The target is a bacterial protein containing DUF497, possibly just one domain of it.

Target sequence: MRILKKPIQFDWDKGNIKKNLIKHNVAISESEEVFSDINKILLKTANKKYNEKRGILIGTTKNRRLLFTVYTIRKDKIRIISVRDAHKKERIIYEKRIKTT

Starting nanobody (numbered sequentially, like the target): QVQLVESGGGLVQPGGSLRLSCAASGFDFIYGVIGWYRQAPGKQRELVARFQLFNPPKYADSVKGRFTISGDNAKNTVYLQMNSLKPEDTAVYYCNAVFRSIERLGRPDNYWGQGTQVTVSS

Computed backbone of the complex, before any changes:
Amino acid sequence: MRILKKPIQFDWDKGNIKKNLIKHNVAISESEEVFSDINKILLKTANKKYNEKRGILIGTTKNRRLLFTVYTIRKDKIRIISVRDAHKKERIIYEKRIKTT
Amino acid sequence: QVQLVESGGGLVQPGGSLRLSCAASGFDFIYGVIGWYRQAPGKQRELVARFQLFNPPKYADSVKGRFTISGDNAKNTVYLQMNSLKPEDTAVYYCNAVFRSIERLGRPDNYWGQGTQVTVSS
């Protein structure tokens, strides 16, 4: 895997394509948009429950909706595991990072 | 335990090339903001290049078009390809990694390597 400079590609199938719309009212387009937020925050987690390497992304859609996204990278594609509206503490993380440069 | 180890520095003539490596252990660099900084004698440490996954790389104006940051996730290693080197590029080059975790409420953890000397001289 290398640092990505080409268009970001997403891994959608029946297992994840409708999940976040049904559970959290997040459209496919919204879940993809947050990866292009230049101010996005990537986080790691100590939670060992995840068997594969998973990242957390806090970022905004084009319409400024702040989302909390759990993803993995499979064969140079992004697989979105879950995405939902950010909770208050996650919004604070996003806002503090912007203010501290 | 987090460690960053730079290598690839040395003495090179003007116009030459070098590739610096920063091997990381104790974390996966794809979760961080990874960068190269340099410090010449008597000067402040300055950003050279910075990378975060899904963002375009950022470069200092003085190195744009000559230096390229890249990475190899399998080796957990970040590179700085330095072409068309000038005497003004002489400095100690440092690898830097900044990580944030949800458990620490997004607080940054800064890690620095020990540095590698680059000298551009006739």

Every structure and binding effect here is a computational prediction, and none is a laboratory measurement.

## Round 1

Following Y31N + S101D, predicted binding is unaltered. In CDR1, Y31 lies against the target's R54 and G55, whereas asparagine hydrogen bonds to the R54 backbone. In CDR3, D101 keeps only a faint touch on the target's K44. The trades may cancel, and the starting design remains the incumbent.

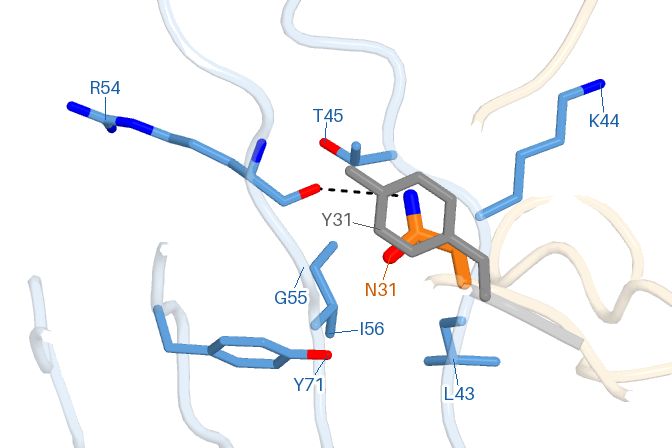
Y31N near target R54 and G55, with the old side chain gray, the new one orange and target residues blue. Only one of the repeated predictions is pictured each time, with dashes for its possible hydrogen bonds; the discussion ignores those that don't recur across predictions.

## Round 2

When P56S + E103K + L105Q + G106L is introduced, predicted binding declines sharply. L106 gains hydrophobic contact with the target's L43 and I93, but K103 gives up glutamate's hydrogen bonds to target T45 and A46. In CDR2, positions 55 and 56 both let go of target I38. Losses in two loops may add up, and the set is dropped.

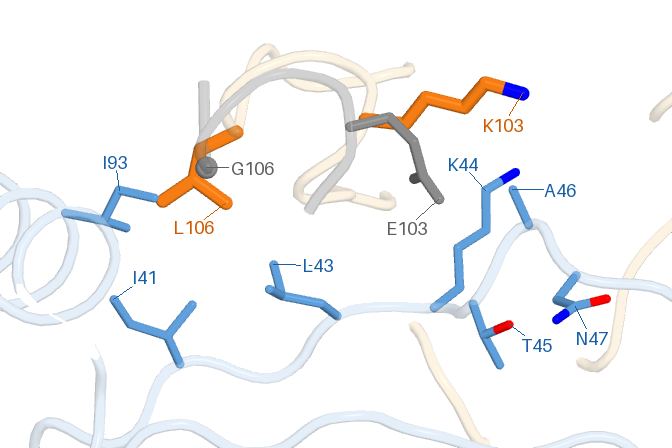
E103K and G106L near target L43, T45, A46 and I93.

## Round 3

The N55M variant is predicted to bind no differently. Asparagine hydrogen bonds to the target's K40 and the I38 backbone. Methionine instead rests against K40, while the binder's F54 backbone picks up a hydrogen bond to that lysine. The exchange looks even, so the incumbent stays.

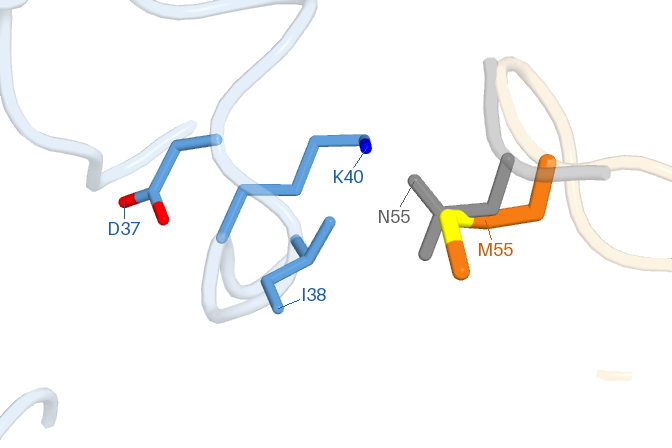
N55M beside target I38 and K40.

## Round 4

Versus the incumbent, L105H is predicted to bind equally well. Leucine only grazes the target's helical residues K89 and I93, and histidine just brushes I93. With apparently little at stake here, leucine stays.

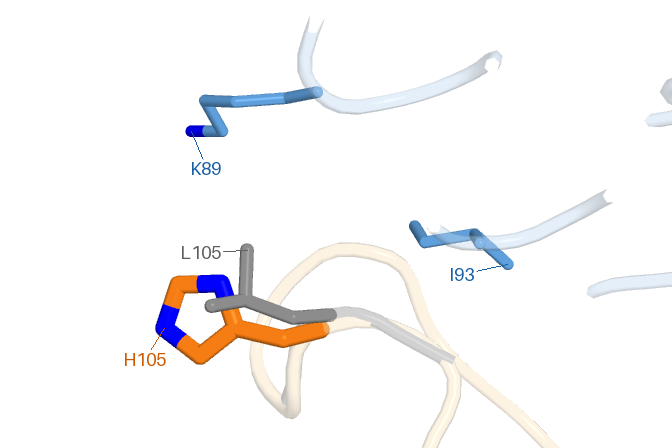
L105H beside target K89 and I93.

## Round 5

Given L105F, the binder is expected to bind no differently. The larger ring reaches target K89 and I93 as tenuously as leucine does, and the binder's I102 loses its backbone hydrogen bond to target K44. Extra bulk brings no evident benefit and is not kept.

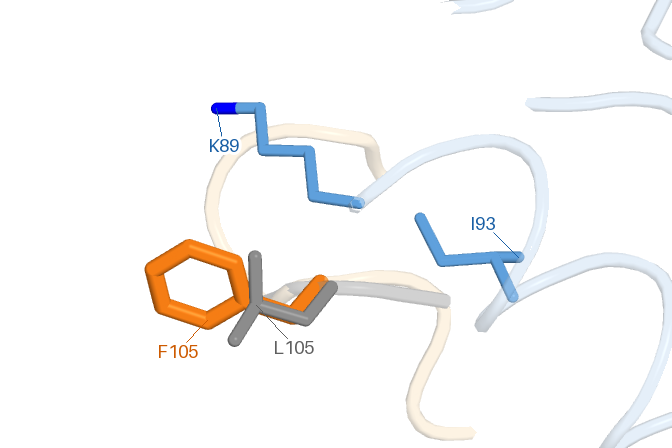
L105F beside target K89 and I93.

## Round 6

With P57G + R100Y, the binder is predicted to underperform the incumbent. Tyrosine removes a positive charge near the target's R97 and adds contact with I41 and L43, which sounds helpful. Yet binder residues 101 and 102 lose contacts with target K44, and P56 leaves target I38. Position 57 makes no lasting contact either way, but glycine may loosen CDR2. Both substitutions are discarded.

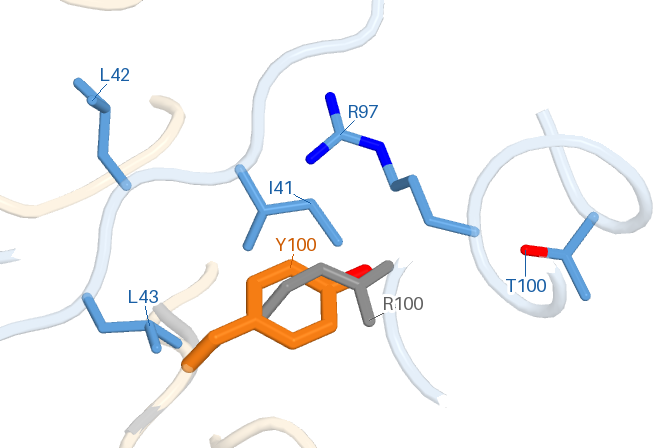
R100Y among target I41, L43 and R97.

## Round 7

Following I30M + Y59R + S101W + E103I, modelled binding is essentially unchanged. Where I30 skims the target's L42, methionine reaches K53, R54 and Y71. W101 spreads across target K44, T45 and A46, while I103 and R59 have no stable contact. Losing glutamate's hydrogen bonds is evidently tolerable in this company, but the incumbent stands.

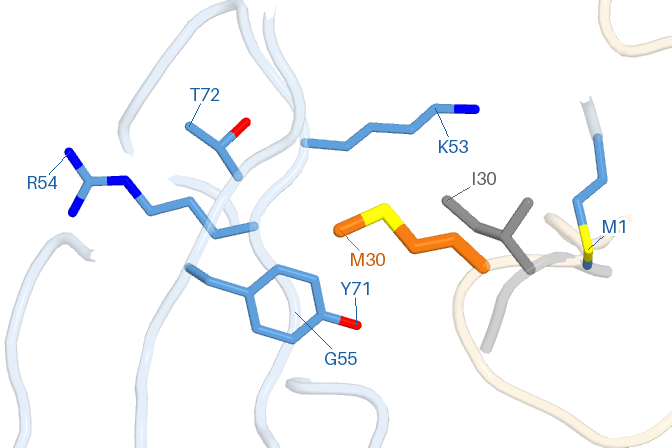
I30M near target K53, R54 and Y71.

## Round 8

When N55V + E103Y enters the incumbent, predicted binding falls steeply. Both side chains lose their hydrogen bonds, leaving valine hardly touching the target's L4 and K40, and tyrosine resting on A46. The binder's L53 also loses target L4, and F54 loses I8 and L42. Since both substituted positions have tolerated other changes, this disturbed hydrophobic packing may be the real cost. The pair is dropped.

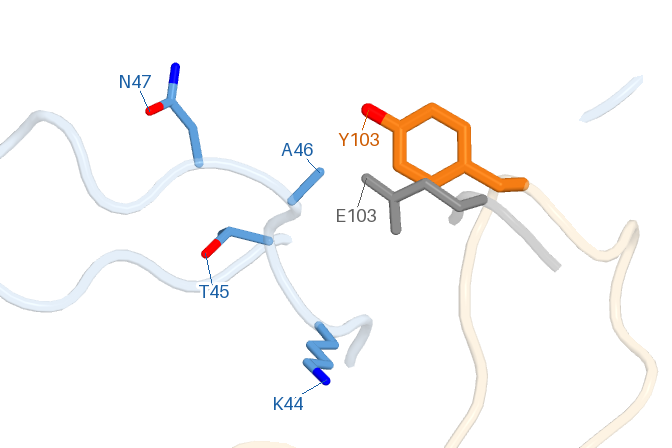
E103Y beside target T45 and A46.

## Round 9

All told, the Y31D + F51I + L53I + N55K variant is expected to bind about as before. D31 forms a salt bridge with the target's K53, and K55 preserves the hydrogen bond to the I38 backbone. I51 adds target M1, while I53 moves from target L4 to I73. The contacts rearrange without a net gain, so nothing carries forward.

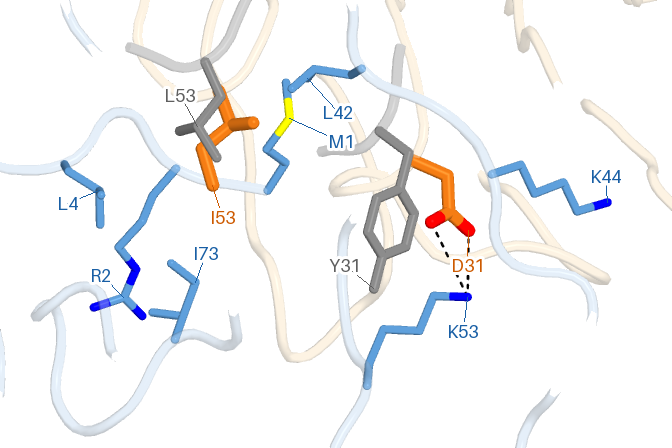
Y31D and L53I near target L4, K44, K53 and I73.

## Round 10

Compared with the incumbent, Y31F + I102V is predicted to bind about equally well. Phenylalanine keeps tyrosine's contacts with target R54 and G55 and adds K53, suggesting the hydroxyl is dispensable. The shorter V102 retains target L43 but loses T45, I56 and the backbone bond to K44. Neither is adopted.

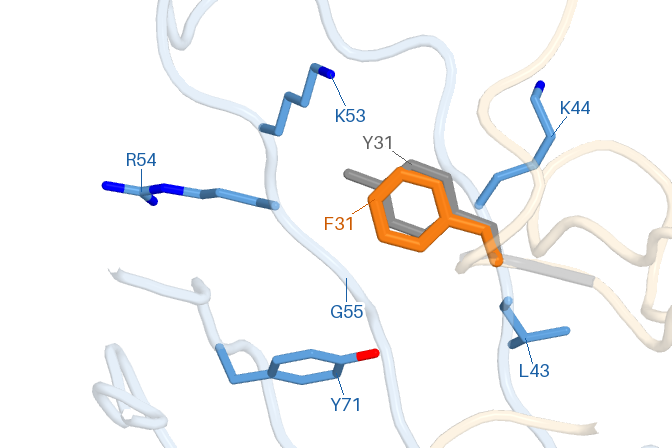
Y31F against target K53, R54 and G55.

## Round 11

Given N55F + F99L, the binder is predicted to bind better. F55 exchanges asparagine's hydrogen bonds for packing on the target's K40, whose long hydrocarbon stem can suit a ring. L99 keeps phenylalanine's contact with target K44. Elsewhere, the binder's I30 gains target I73, and L53 gains Y71 and I73. Methionine at 55 also meets K40 without benefit, so this wider repacking may matter more. The pair becomes the incumbent, with the credit undivided.

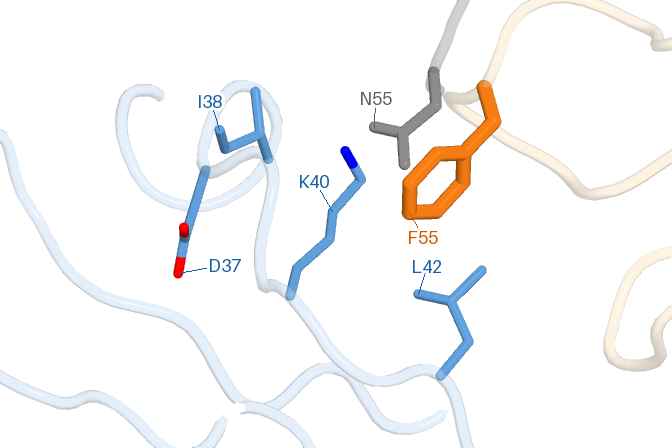
N55F near target I38, K40 and L42.

## Round 12

With I30F, the binder is predicted to outperform the incumbent. Isoleucine touches the target's I3 and I73, while phenylalanine spans K53, Y71 and I73. The ring plausibly fits this mix of lysine stem, aromatic and aliphatic surface better. The binder's D28 also regains its original salt bridge with target K53, as Y31 shifts from K53 to K44. F30 carries forward.

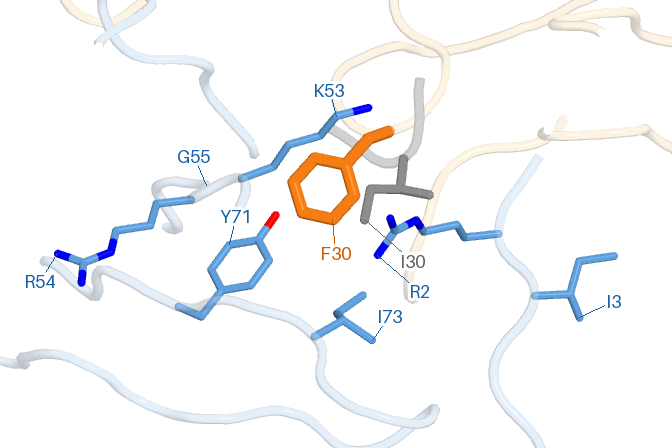
I30F among target K53, Y71 and I73.

## Round 13

Following F30R + Y31D, predicted binding holds level. Arginine keeps target K53 but abandons Y71 and I73. Aspartate hydrogen bonds to target T45 and takes over the K53 salt bridge from the binder's D28. These polar contacts may offset the missing ring, and the incumbent stays.

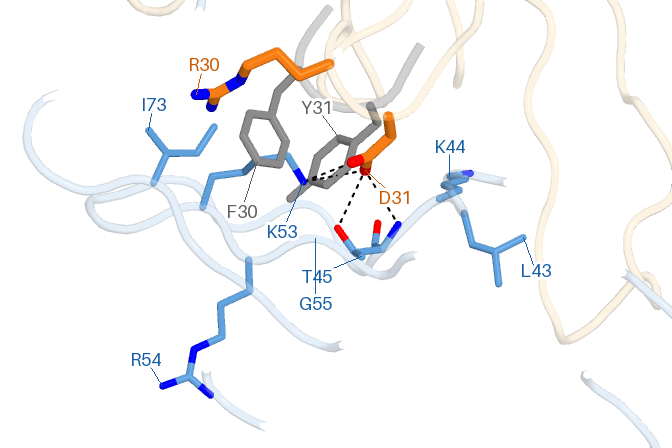
F30R and Y31D near target K44, T45, K53 and I73.

## Round 14

When Y31E + F55N is introduced, predicted binding declines. E31 adds a hydrogen bond to the target's T45 backbone, and N55 restores its bonds to target I38 and K40. However, the binder's F30 and F54 both lose target I73. That hints at a role for F55 in positioning the hydrophobic contacts, though E31 could share the blame. The pair is dropped.

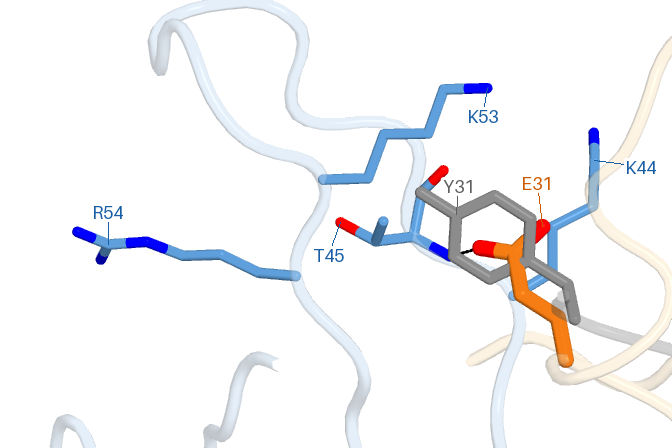
Y31E near target K44, T45 and K53.

## Round 15

The F51Y + I102Y variant is predicted to bind no differently. Y102 keeps isoleucine's contacts with target L43 and I56, extends to F68, K89 and I93, and hydrogen bonds to E90. Meanwhile Y51 loses target M1 and R2, keeping I3. One change may offset the other, and the incumbent remains.

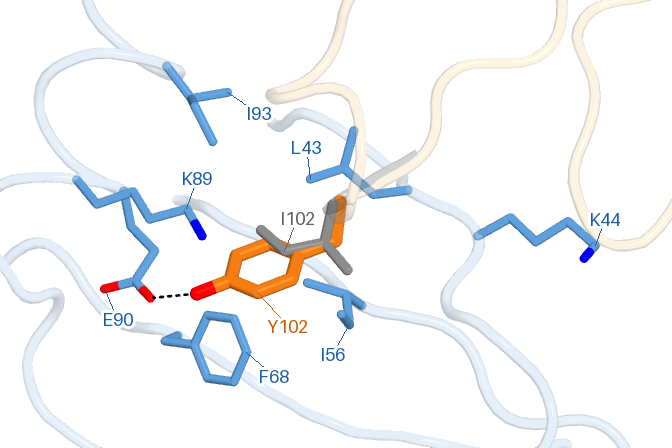
I102Y among target L43, I56, F68, K89, E90 and I93.

## Round 16

Versus the incumbent, Y31T + V33I + I102V + L105E is predicted to bind better. T31 still meets the target's K44, and position 33 stays out of steady contact. V102 trades target L43, T45, I56 and the K44 backbone bond for K89, while E105 only brushes I93. Elsewhere, binder F29 gains target I3, F30 gains R54, and L53 gains Y71, though D28 loses its salt bridge. The contacts do not clearly explain the gain, and all four substitutions are kept together.

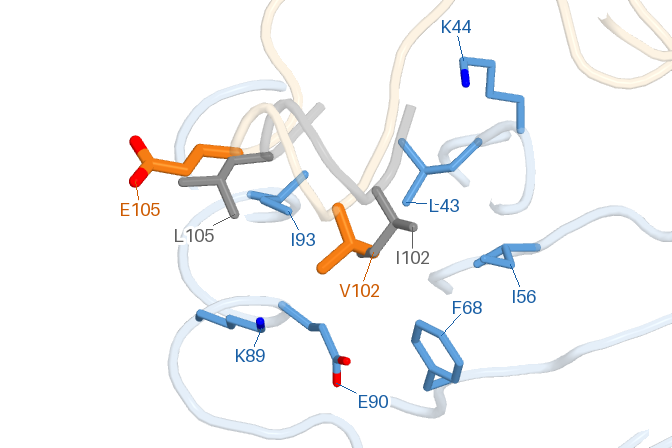
I102V and L105E near target L43, K44, K89 and I93.

## What this target wants

The best design carries I30F + Y31T + V33I + N55F + F99L + I102V + L105E. It is predicted to bind far better than the start, with a confidently modelled interface.

Final sequence: QVQLVESGGGLVQPGGSLRLSCAASGFDFFTGIIGWYRQAPGKQRELVARFQLFFPPKYADSVKGRFTISGDNAKNTVYLQMNSLKPEDTAVYYCNAVLRSVEREGRPDNYWGQGTQVTVSS

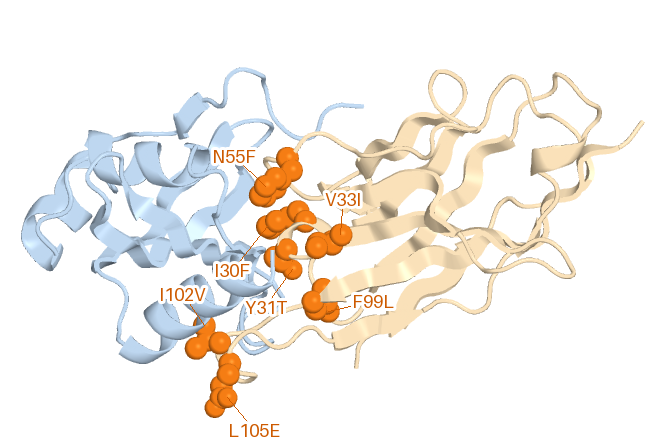
The final complex, with the target pale blue, the binder pale orange and substituted side chains as orange spheres.

The predictions favor hydrophobic packing from CDR1 and CDR2. The binder's F54, never substituted, looks like the anchor, contacting target L4, I8, F35, K40, L42, L57, Y71 and I78, with L53 alongside. Phenylalanine at binder position 30, against target K53, R54, Y71 and I73, is the only gain traced to a single substitution. Phenylalanine at 55, on target K40, is favored together with leucine at 99.

In CDR3, L99 and S101 rest on target K44, and R100 pairs with its backbone. Binder positions 31, 102 and 105 accept varied side chains, with threonine, valine and glutamate in the best combination.

The predictions argue against combinations that pull binder residues 30, 53 and 54 off their hydrophobic partners, and against P57G + R100Y. Replacing E103 deserves caution, since it features in both large declines, though also in a neutral round. Extra hydrogen bonds, salt bridges or bulk do not reliably improve predicted binding.